# Mutating a nanobody against a tRNA methyltransferase

The target is tRNA (pseudouridine(54)-N(1))-methyltransferase from Methanimicrococcus.

Target sequence: MKDFVIIGNKAVNGGKISLNDLPGSAGRMDVLCRCVTSALFISFGMRRDINVWLILKGEPGPDKIVRFNGETMRSLNPDERSSGSLIQKALLIDASEIEKQSTPGVFVRYGNLAQLLNEFSEEKRPLFYLKEDGDDVTEMIQTESAALLENGVYILGDNQGVFEDDEKMIENADALKISVGPISLLSSQCITLILNVLDRATNK

Starting nanobody, numbered sequentially like the target: DVQLQESGGGLVQAGGSLRLSCAASGSNLKKQLPGWWRQAPGKEREFVARILGNIYIALADSVKGRFTISIDSAENTLALQMNRLKPEDTAVYYCFAVKRKLYWGQGTQVTVSS

Backbone model:
């Protein structure tokens, strides 16, 4: 099971969001939607061994977490694959500190990065923080680390990256910095490259 | 950039023990992915062990129960404790670490006699 944690620095976490203007009206929710797509969708189906955790830090607050569980999500066809619509439905739920399901495999709760990192640490999950100066995943594969990476929690920012307070929190959780190459890529592109490396190392 | 220096190799009788050490500079081993590979004469290089954060340890099946890997954070050294050594453990042992890319040491010879 792989977990992708995307920090939406300004992503709206309440009220009715407009699907026609996610970048302008929802705090760059479009970036988060592309990450969901990159993590879950393949040509003829979905990846079932993945959770995507969207941390929505925008207005009105407090922070919410929307989780996509690839194992329990229903199979989608191309006209149902709007992650923005799934997030909108999740945000209409009256959230609590306990997860509530909106659509099959999509969950919402109050929560923040600190709580989520602590939960993964209690589960003894390896934490990976995506940075350009991190250890290249293709070098890591050469060290019999495929199983470690297949059980990994991958932390990524949005278009503004990860702010200093959150970065200190990630570092204090002992996350290993990793990279997908020498060029700074979009978070959705990083997800695709990580999964490609793992597909090659484990499934051929 | 990263310098790795192995020590502790030598000749030992079957059933004996050795402790290999790898001193690192230019890398903080506790925050990296260090380990050991070995290469016997006429054979391909073989994974032995790696460690991440003193928590996530991998050992080759051939050495499980006999070898232990650890990091001394104060000295920034990687250790491989090798117990109940067998003739098939005879090899050059290489320390490695990943910092952006994979780095290797010079190697240390381990010879296990019958």
């Amino acid at each position: 099971m792989k977990d992708f944690v995307i920090i939406g620095n300004k992503a709206v976490n309440g009220g009715k969001i407009s699907l026609n203007d996610l970048p302008g009206s929802a705090g760059r929710m479009d970036v988060l939607c592309r990450c969901v797509t990159s993590a879950l969708f393949i040509s003829f189906g979905m990846r079932r061994d993945i959770n995507v955790w969207l941390i929505l830090k925008g207005e009105p607050g407090p922070d919410k977490i929307v989780r996509f569980n690839g194992e329990t999500m229903r199979s989608l066809n191309p006209d149902e694959r709007s992650s923005g619509s799934l997030i909108q439905k999740a945000l209409l739920i009256d959230a609590s500190e306990i997860e509530k399901q909106s659509t099959p495999g999509v969950f919402v709760r109050y929560g923040n990065l600190a709580q989520l990192l602590n939960e993964f640490s209690e589960e003894k999950r390896p934490l990976f923080y995506l940075k350009e100066d991190g250890d290249d995943v293709t070098e890591m594969i050469q060290t019999e680390s495929a199983a470690l990476l297949e059980n990994g929690v991958y932390i990524l920012g949005d278009n503004q990256g990860v702010f200093e307070d959150d970065e200190k929190m990630i570092e204090n959780a002992d996350a290993l910095k990793i990279s997908v190459g020498p060029i700074s890529l979009l978070s959705s592109q990083c997800i695709t490259l990580i999964l490609n490396v793992l597909d090659r190392a484990t499934n051929k | 950039d990263v310098q790795l220096q192995e020590s502790g190799g030598g000749l030992v009788q079957a059933g004996g023990s050795l402790r290999l050490s790898c001193a690192a500079s230019g890398s903080n081993l506790k925050k990296q992915l260090p380990g050991w590979w070995r290469q016997a004469p006429g054979k391909e290089r073989e994974f032995v062990a790696r460690i991440l954060g003193n928590i996530y340890i991998a050992l080759a099946d051939s050495v499980k129960g006999r070898f232990t890997i650890s990091i001394d954070s104060a000295e920034n050294t990687l250790a491989l404790q090798m117990n109940r050594l067998k003739p098939e453990d005879t090899a050059v042992y290489y320390c490695f670490a990943v910092k952006r890319k994979l780095y290797w040491g010079q190697g240390t010879q381990v010879t296990v006699s019958s």

All structures and binding effects here are computed, not measured.

## V98L

Q: The binder's V98, in CDR3, rests against the target's D135. Does V98L make the binder less sticky?

A: No, it is predicted to be about equally sticky. Leucine also reaches the target's E139 and M140, but without evident benefit. The starting sequence remains our working design.

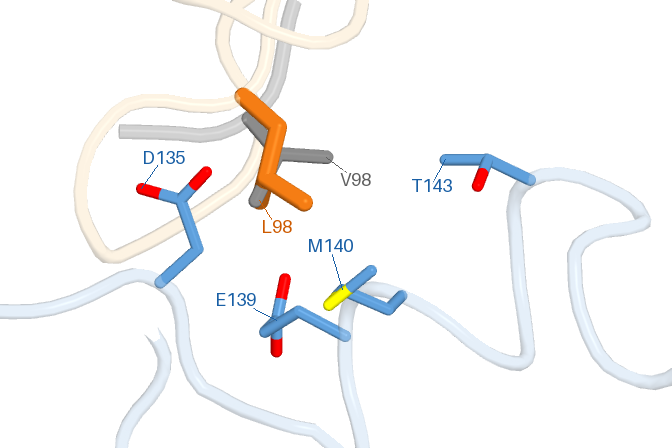
V98L beside target D135, E139 and M140, with the old side chain gray, the new one orange and the target blue. In every panel, a dashed line is a polar contact in that particular model; some don't hold up in repeat predictions, and the text doesn't count them.

## Q32R + R50Y + V98F

Q: The binder's Q32 (CDR1) grazes target D135 and L176. Its R50 (CDR2) hydrogen-bonds to S145 and the E144 backbone and touches L148, while V98 meets D135. Do these mutations make a better or worse binder?

A: A better one, by prediction, and it becomes the working design. R32 forms a salt bridge with D135, Y50 lies against S145 and L148, and F98 spans D135, E139, M140 and T143. Charge pairing and broader packing may both help, but we cannot divide the credit.

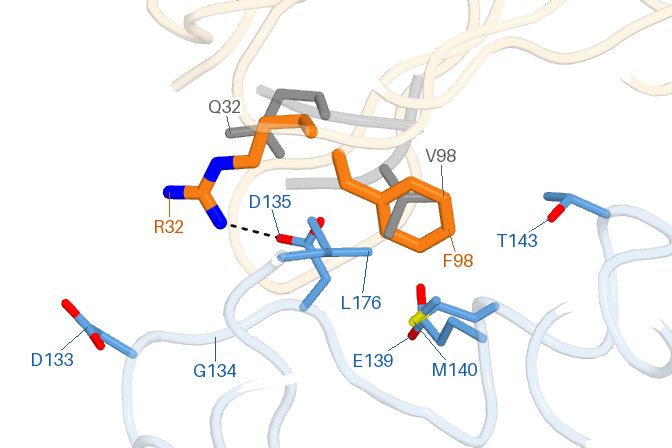
V98F and Q32R near target D135, E139, M140 and T143.

## Y50H + L102H

Q: The binder's Y50 contacts target S145 and L148. Its L102, in CDR3, touches E139 and T143 and makes a backbone hydrogen bond to E139. Does Y50H + L102H raise binding?

A: It doesn't; predicted binding falls sharply, and no reliable pose emerges. Either histidine may be too polar to replace the lost packing.

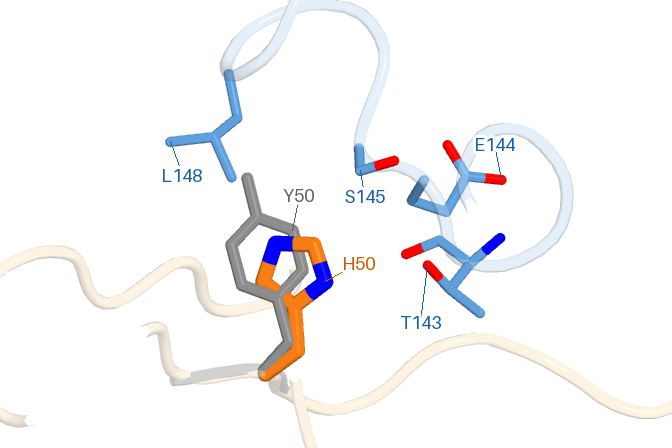
Y50H overlaid on the earlier pose, near target S145 and L148.

## Y56G + F96H

Q: The binder's Y56 (CDR2) lies against target K124, R125, P126 and L148, hydrogen-bonding to the backbone of the first two. Its F96 (CDR3) touches T143. Suppose we introduce both mutations: what happens?

A: Binding would probably weaken greatly. Neither new residue holds a steady contact, and binder L52 and F98 lose L176 and T143, respectively. Removing two large rings plausibly unsettles the fit.

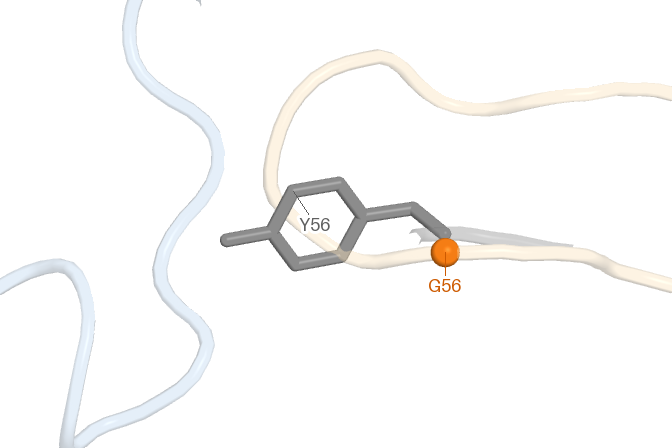
Y56G, with the old binder overlaid on the new pose and no target residue near enough to draw.

## L102T

Q: Back to the binder's L102, against target E139 and T143. Is there any binding penalty from L102T?

A: Yes, a large predicted penalty, with no dependable pose. Threonine is shorter and more polar, so it probably cannot supply leucine's packing.

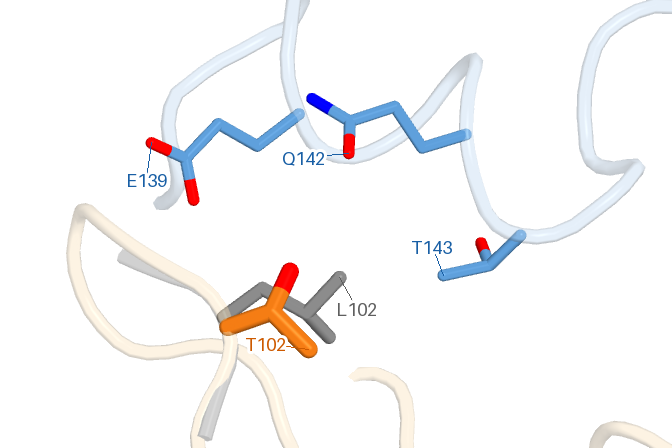
L102T overlaid on the earlier pose, near target E139 and T143.

## F98Y

Q: The binder's F98 covers target D135, E139, M140 and T143. Is F98Y an upgrade over the working design?

A: No, it is a steep predicted downgrade, and the pose becomes uncertain. The only addition is a hydroxyl, which may lack room or be costly to bury.

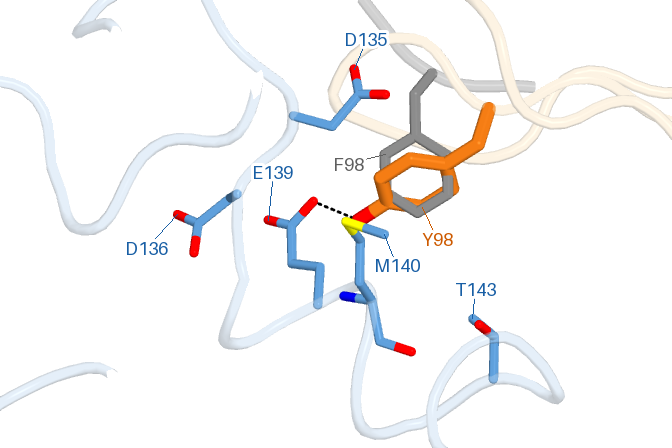
F98Y near target D135, E139, M140 and T143.

## Y50V + F96Y + F98T

Q: The binder's Y50 touches target S145 and L148, F96 touches T143, and F98 stretches from D135 to T143. Does this mutant become less sticky?

A: Yes, far less in the model. V50 has no steady partner, Y96 keeps T143, and T98 touches only D135, with a hydrogen bond. That bond seemingly cannot make up for the lost ring surfaces.

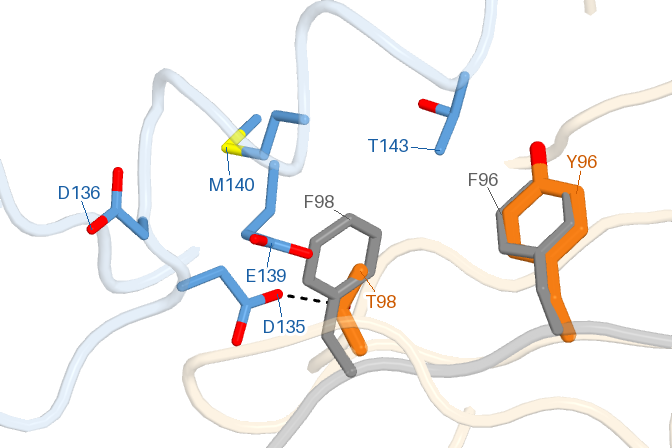
F98T and F96Y near target D135, M140 and T143.

## F98D

Q: Consider the binder's F98 again, among target D135, E139, M140 and T143. Does F98D give a better or worse binder?

A: A much worse one, by prediction, without a trustworthy pose. Aspartate removes the ring and is probably repelled by D135 and E139.

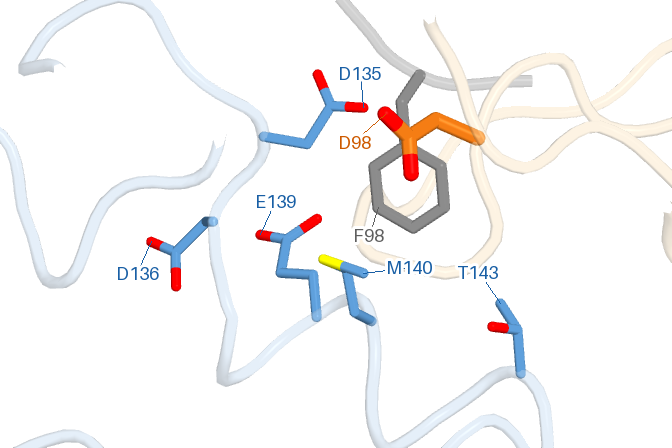
F98D overlaid on the earlier pose, near target D135 and E139.

## Y50H + Y56P + F96Y

Q: The binder's Y50 and Y56 both meet target L148, Y56 also lines the K124–P126 loop, and F96 touches T143. Do these mutations raise binding?

A: They don't; computed binding drops steeply. H50 hydrogen-bonds to the T143 backbone and Y96 still touches T143, but P56 makes no lasting contact. Uncovering L148 and the loop is a plausible cause.

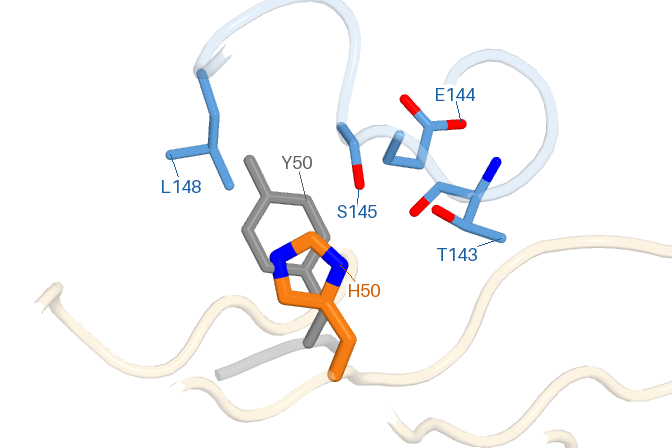
Y50H near target T143, S145 and L148.

## L33W + F98K + L102H

Q: The binder's L33 (CDR1) only brushes the target, including M140 and L148, while F98 and L102 both press on E139 and T143. Suppose all three change: what happens to binding?

A: It would likely weaken severely, and no convincing pose appears. Lysine might seem suited to the nearby acids, but two hydrophobic contacts are replaced at once, and tryptophan may crowd the interface.

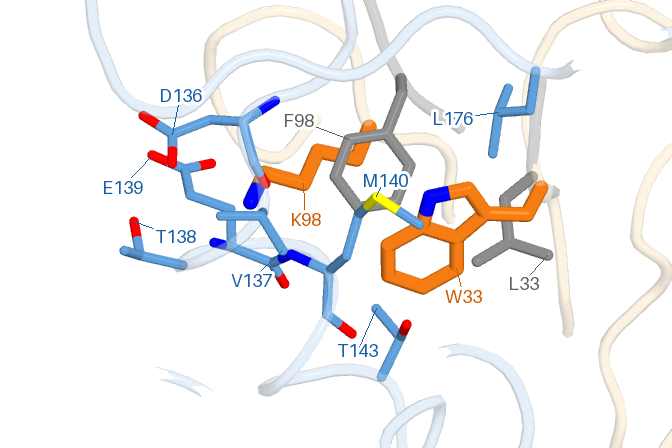
F98K and L33W overlaid on the earlier pose, near target E139, M140 and T143.

## Y56F

Q: The binder's Y56 touches target K124, R125, P126 and L148, with hydrogen bonds to the K124 and R125 backbone. Is there any penalty from Y56F?

A: None; it brings a predicted bonus and becomes the working design. F56 keeps all four packing partners without the hydrogen bonds. The ring seems to be what matters, and the hydroxyl may not have repaid the cost of shedding water.

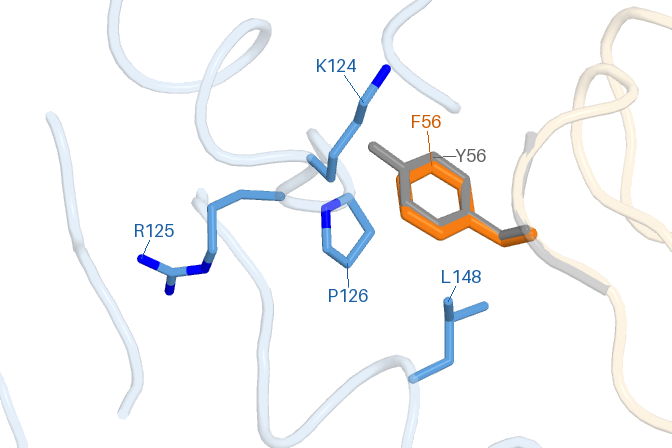
Y56F against target K124, R125, P126 and L148.

## L52Y

Q: The binder's L52, in CDR2, sits against target L176. Is L52Y an upgrade?

A: No, it is a major predicted downgrade. Tyrosine keeps L176, adds P126, and hydrogen-bonds to the backbone of L127 and D174. These contacts do not explain the loss, so extra bonds alone are a poor guide.

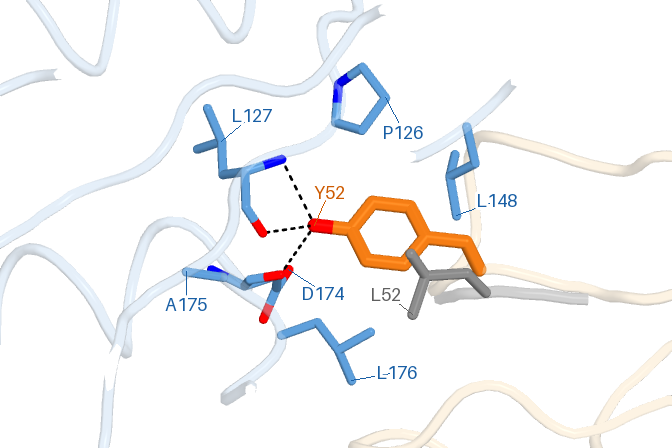
L52Y near target P126, L127, D174 and L176.

## L102V

Q: The binder's L102 still leans on target E139 and T143. Does L102V make the binder less sticky?

A: Yes, much less by prediction, with no settled pose. Valine is also hydrophobic, so leucine's reach or shape probably matters too.

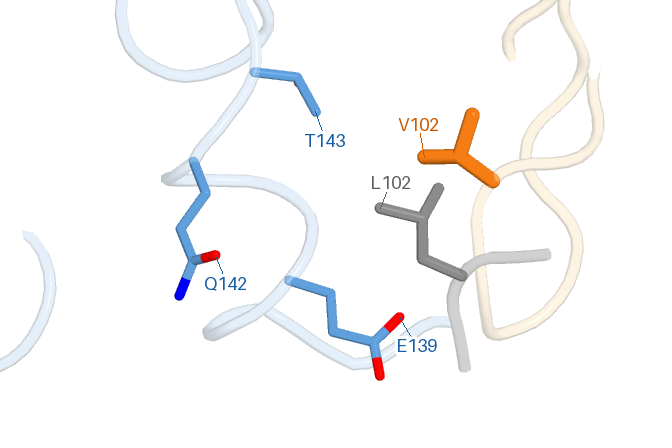
L102V near target E139, Q142 and T143.

## P34S + R100K

Q: The binder's P34 (CDR1) has no steady target partner. Its R100 (CDR3) touches D133 and hydrogen-bonds through its backbone to D135 and D136. Is this mutant a better or worse binder?

A: A better one in the model, and we carry both mutations forward. K100 keeps the same contacts and S34 still has none. Binder Y50 gains E144, while R32 loses packing on D135 but retains its salt bridge. These shifts do not clearly explain the gain, and neither mutation is tested alone.

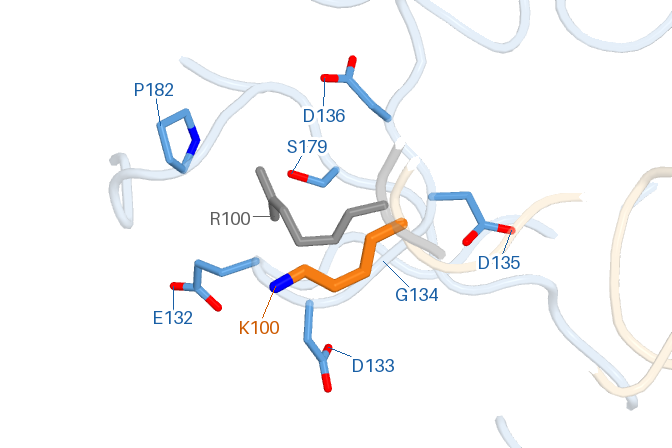
R100K near target D133, D135 and D136.

## L33I + Y50R + I55G

Q: The binder's L33 skims the target around M140, Y50 covers E144, S145 and L148, and I55 (CDR2) has no steady contact. Do these mutations raise binding?

A: They don't; predicted binding is far lower. I33 meets M140 and L176, G55 stays out of contact, and R50 hydrogen-bonds to S145 and the E144 backbone. However, position 50 leaves L148, and the binder's framework W37 loses T143 and E144, so lost packing may outweigh the new bonds.

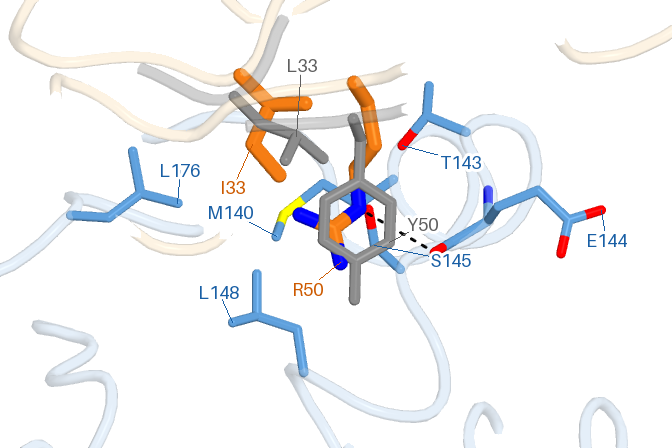
Y50R and L33I near target M140, E144, S145 and L176.

## L102D

Q: Suppose L102D replaces the binder leucine that touches target E139 and T143. What happens to binding?

A: It would probably weaken drastically, with no credible pose. A short, negative side chain likely packs poorly and repels E139.

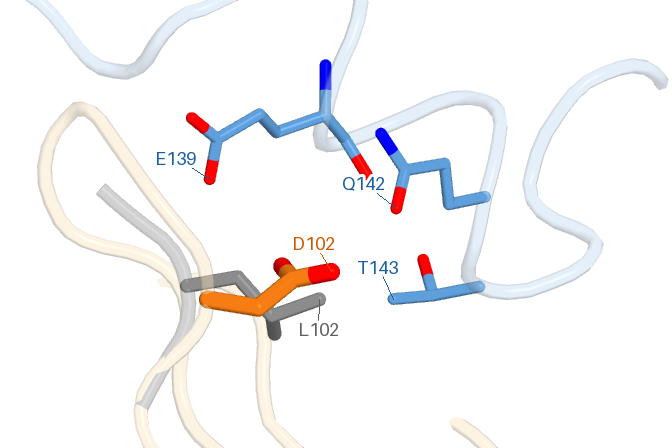
L102D overlaid on the earlier pose, near target E139 and T143.

## Y50K

Q: The binder's Y50 lies across target E144, S145 and L148. Is there any penalty from Y50K alone?

A: Yes, a heavy predicted one, and the pose is unresolved. Even with E144 nearby, a flexible positive chain seems a poor substitute for the broad ring.

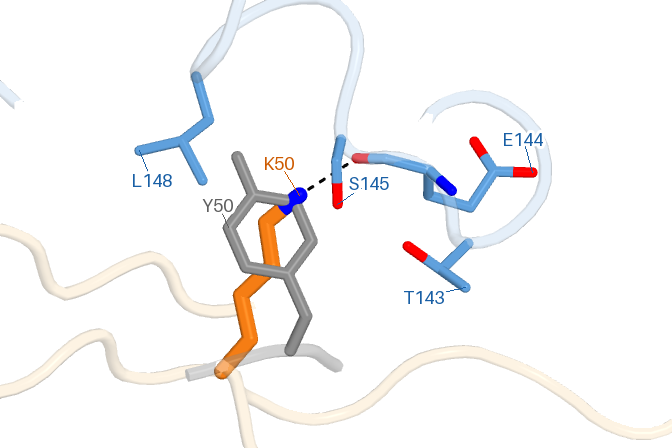
Y50K near target E144, S145 and L148.

## K31R + L102M

Q: The binder's K31 (CDR1) just grazes target L176, and L102 contacts E139 and T143. Is this mutant an upgrade?

A: No, it is a predicted downgrade, though milder than the others. R31 still only grazes L176. M102 keeps its E139 packing and backbone bond but loses T143. Methionine may partly mimic leucine, although the two mutations cannot be separated.

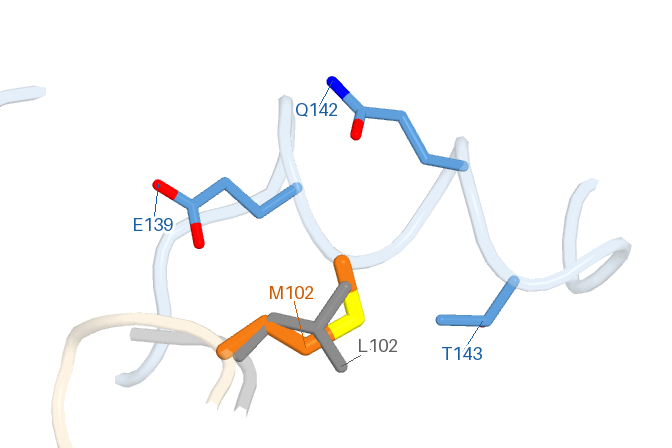
L102M near target E139, Q142 and T143.

## What this target wants

The best design carries Q32R + P34S + R50Y + Y56F + V98F + R100K. It is predicted to bind far better than the start, with a confidently modelled interface.

Final sequence: DVQLQESGGGLVQAGGSLRLSCAASGSNLKKRLSGWWRQAPGKEREFVAYILGNIFIALADSVKGRFTISIDSAENTLALQMNRLKPEDTAVYYCFAFKKKLYWGQGTQVTVSS

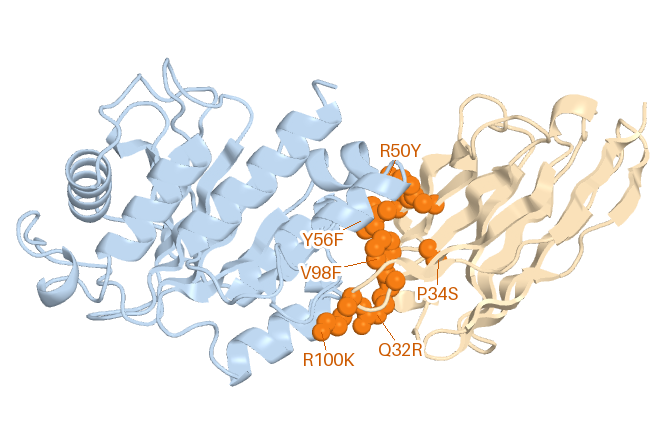
The final complex, with the target pale blue, the binder pale orange and the mutated side chains as orange spheres.

The predictions favor well-fitted hydrophobic and aromatic side chains. On the target's E139–T143 stretch, they favor binder F98 and L102, supported by F96 and W37. Around L148, they favor Y50 toward S145 and F56 against the K124–P126 loop, with L52 on L176 and F47 on E144.

At the target's acidic D133–D136 loop, the best design has a salt bridge from R32 and backbone hydrogen bonds from K100. Both residues, like S34, arrive with other mutations, so their individual value is uncertain.

The predictions argue against tyrosine at binder positions 52 or 98, aspartate at 98, lysine at 50, and shorter or polar residues at 102. Across these mutants, trading packing for hydrogen bonds or charge generally lowers predicted binding.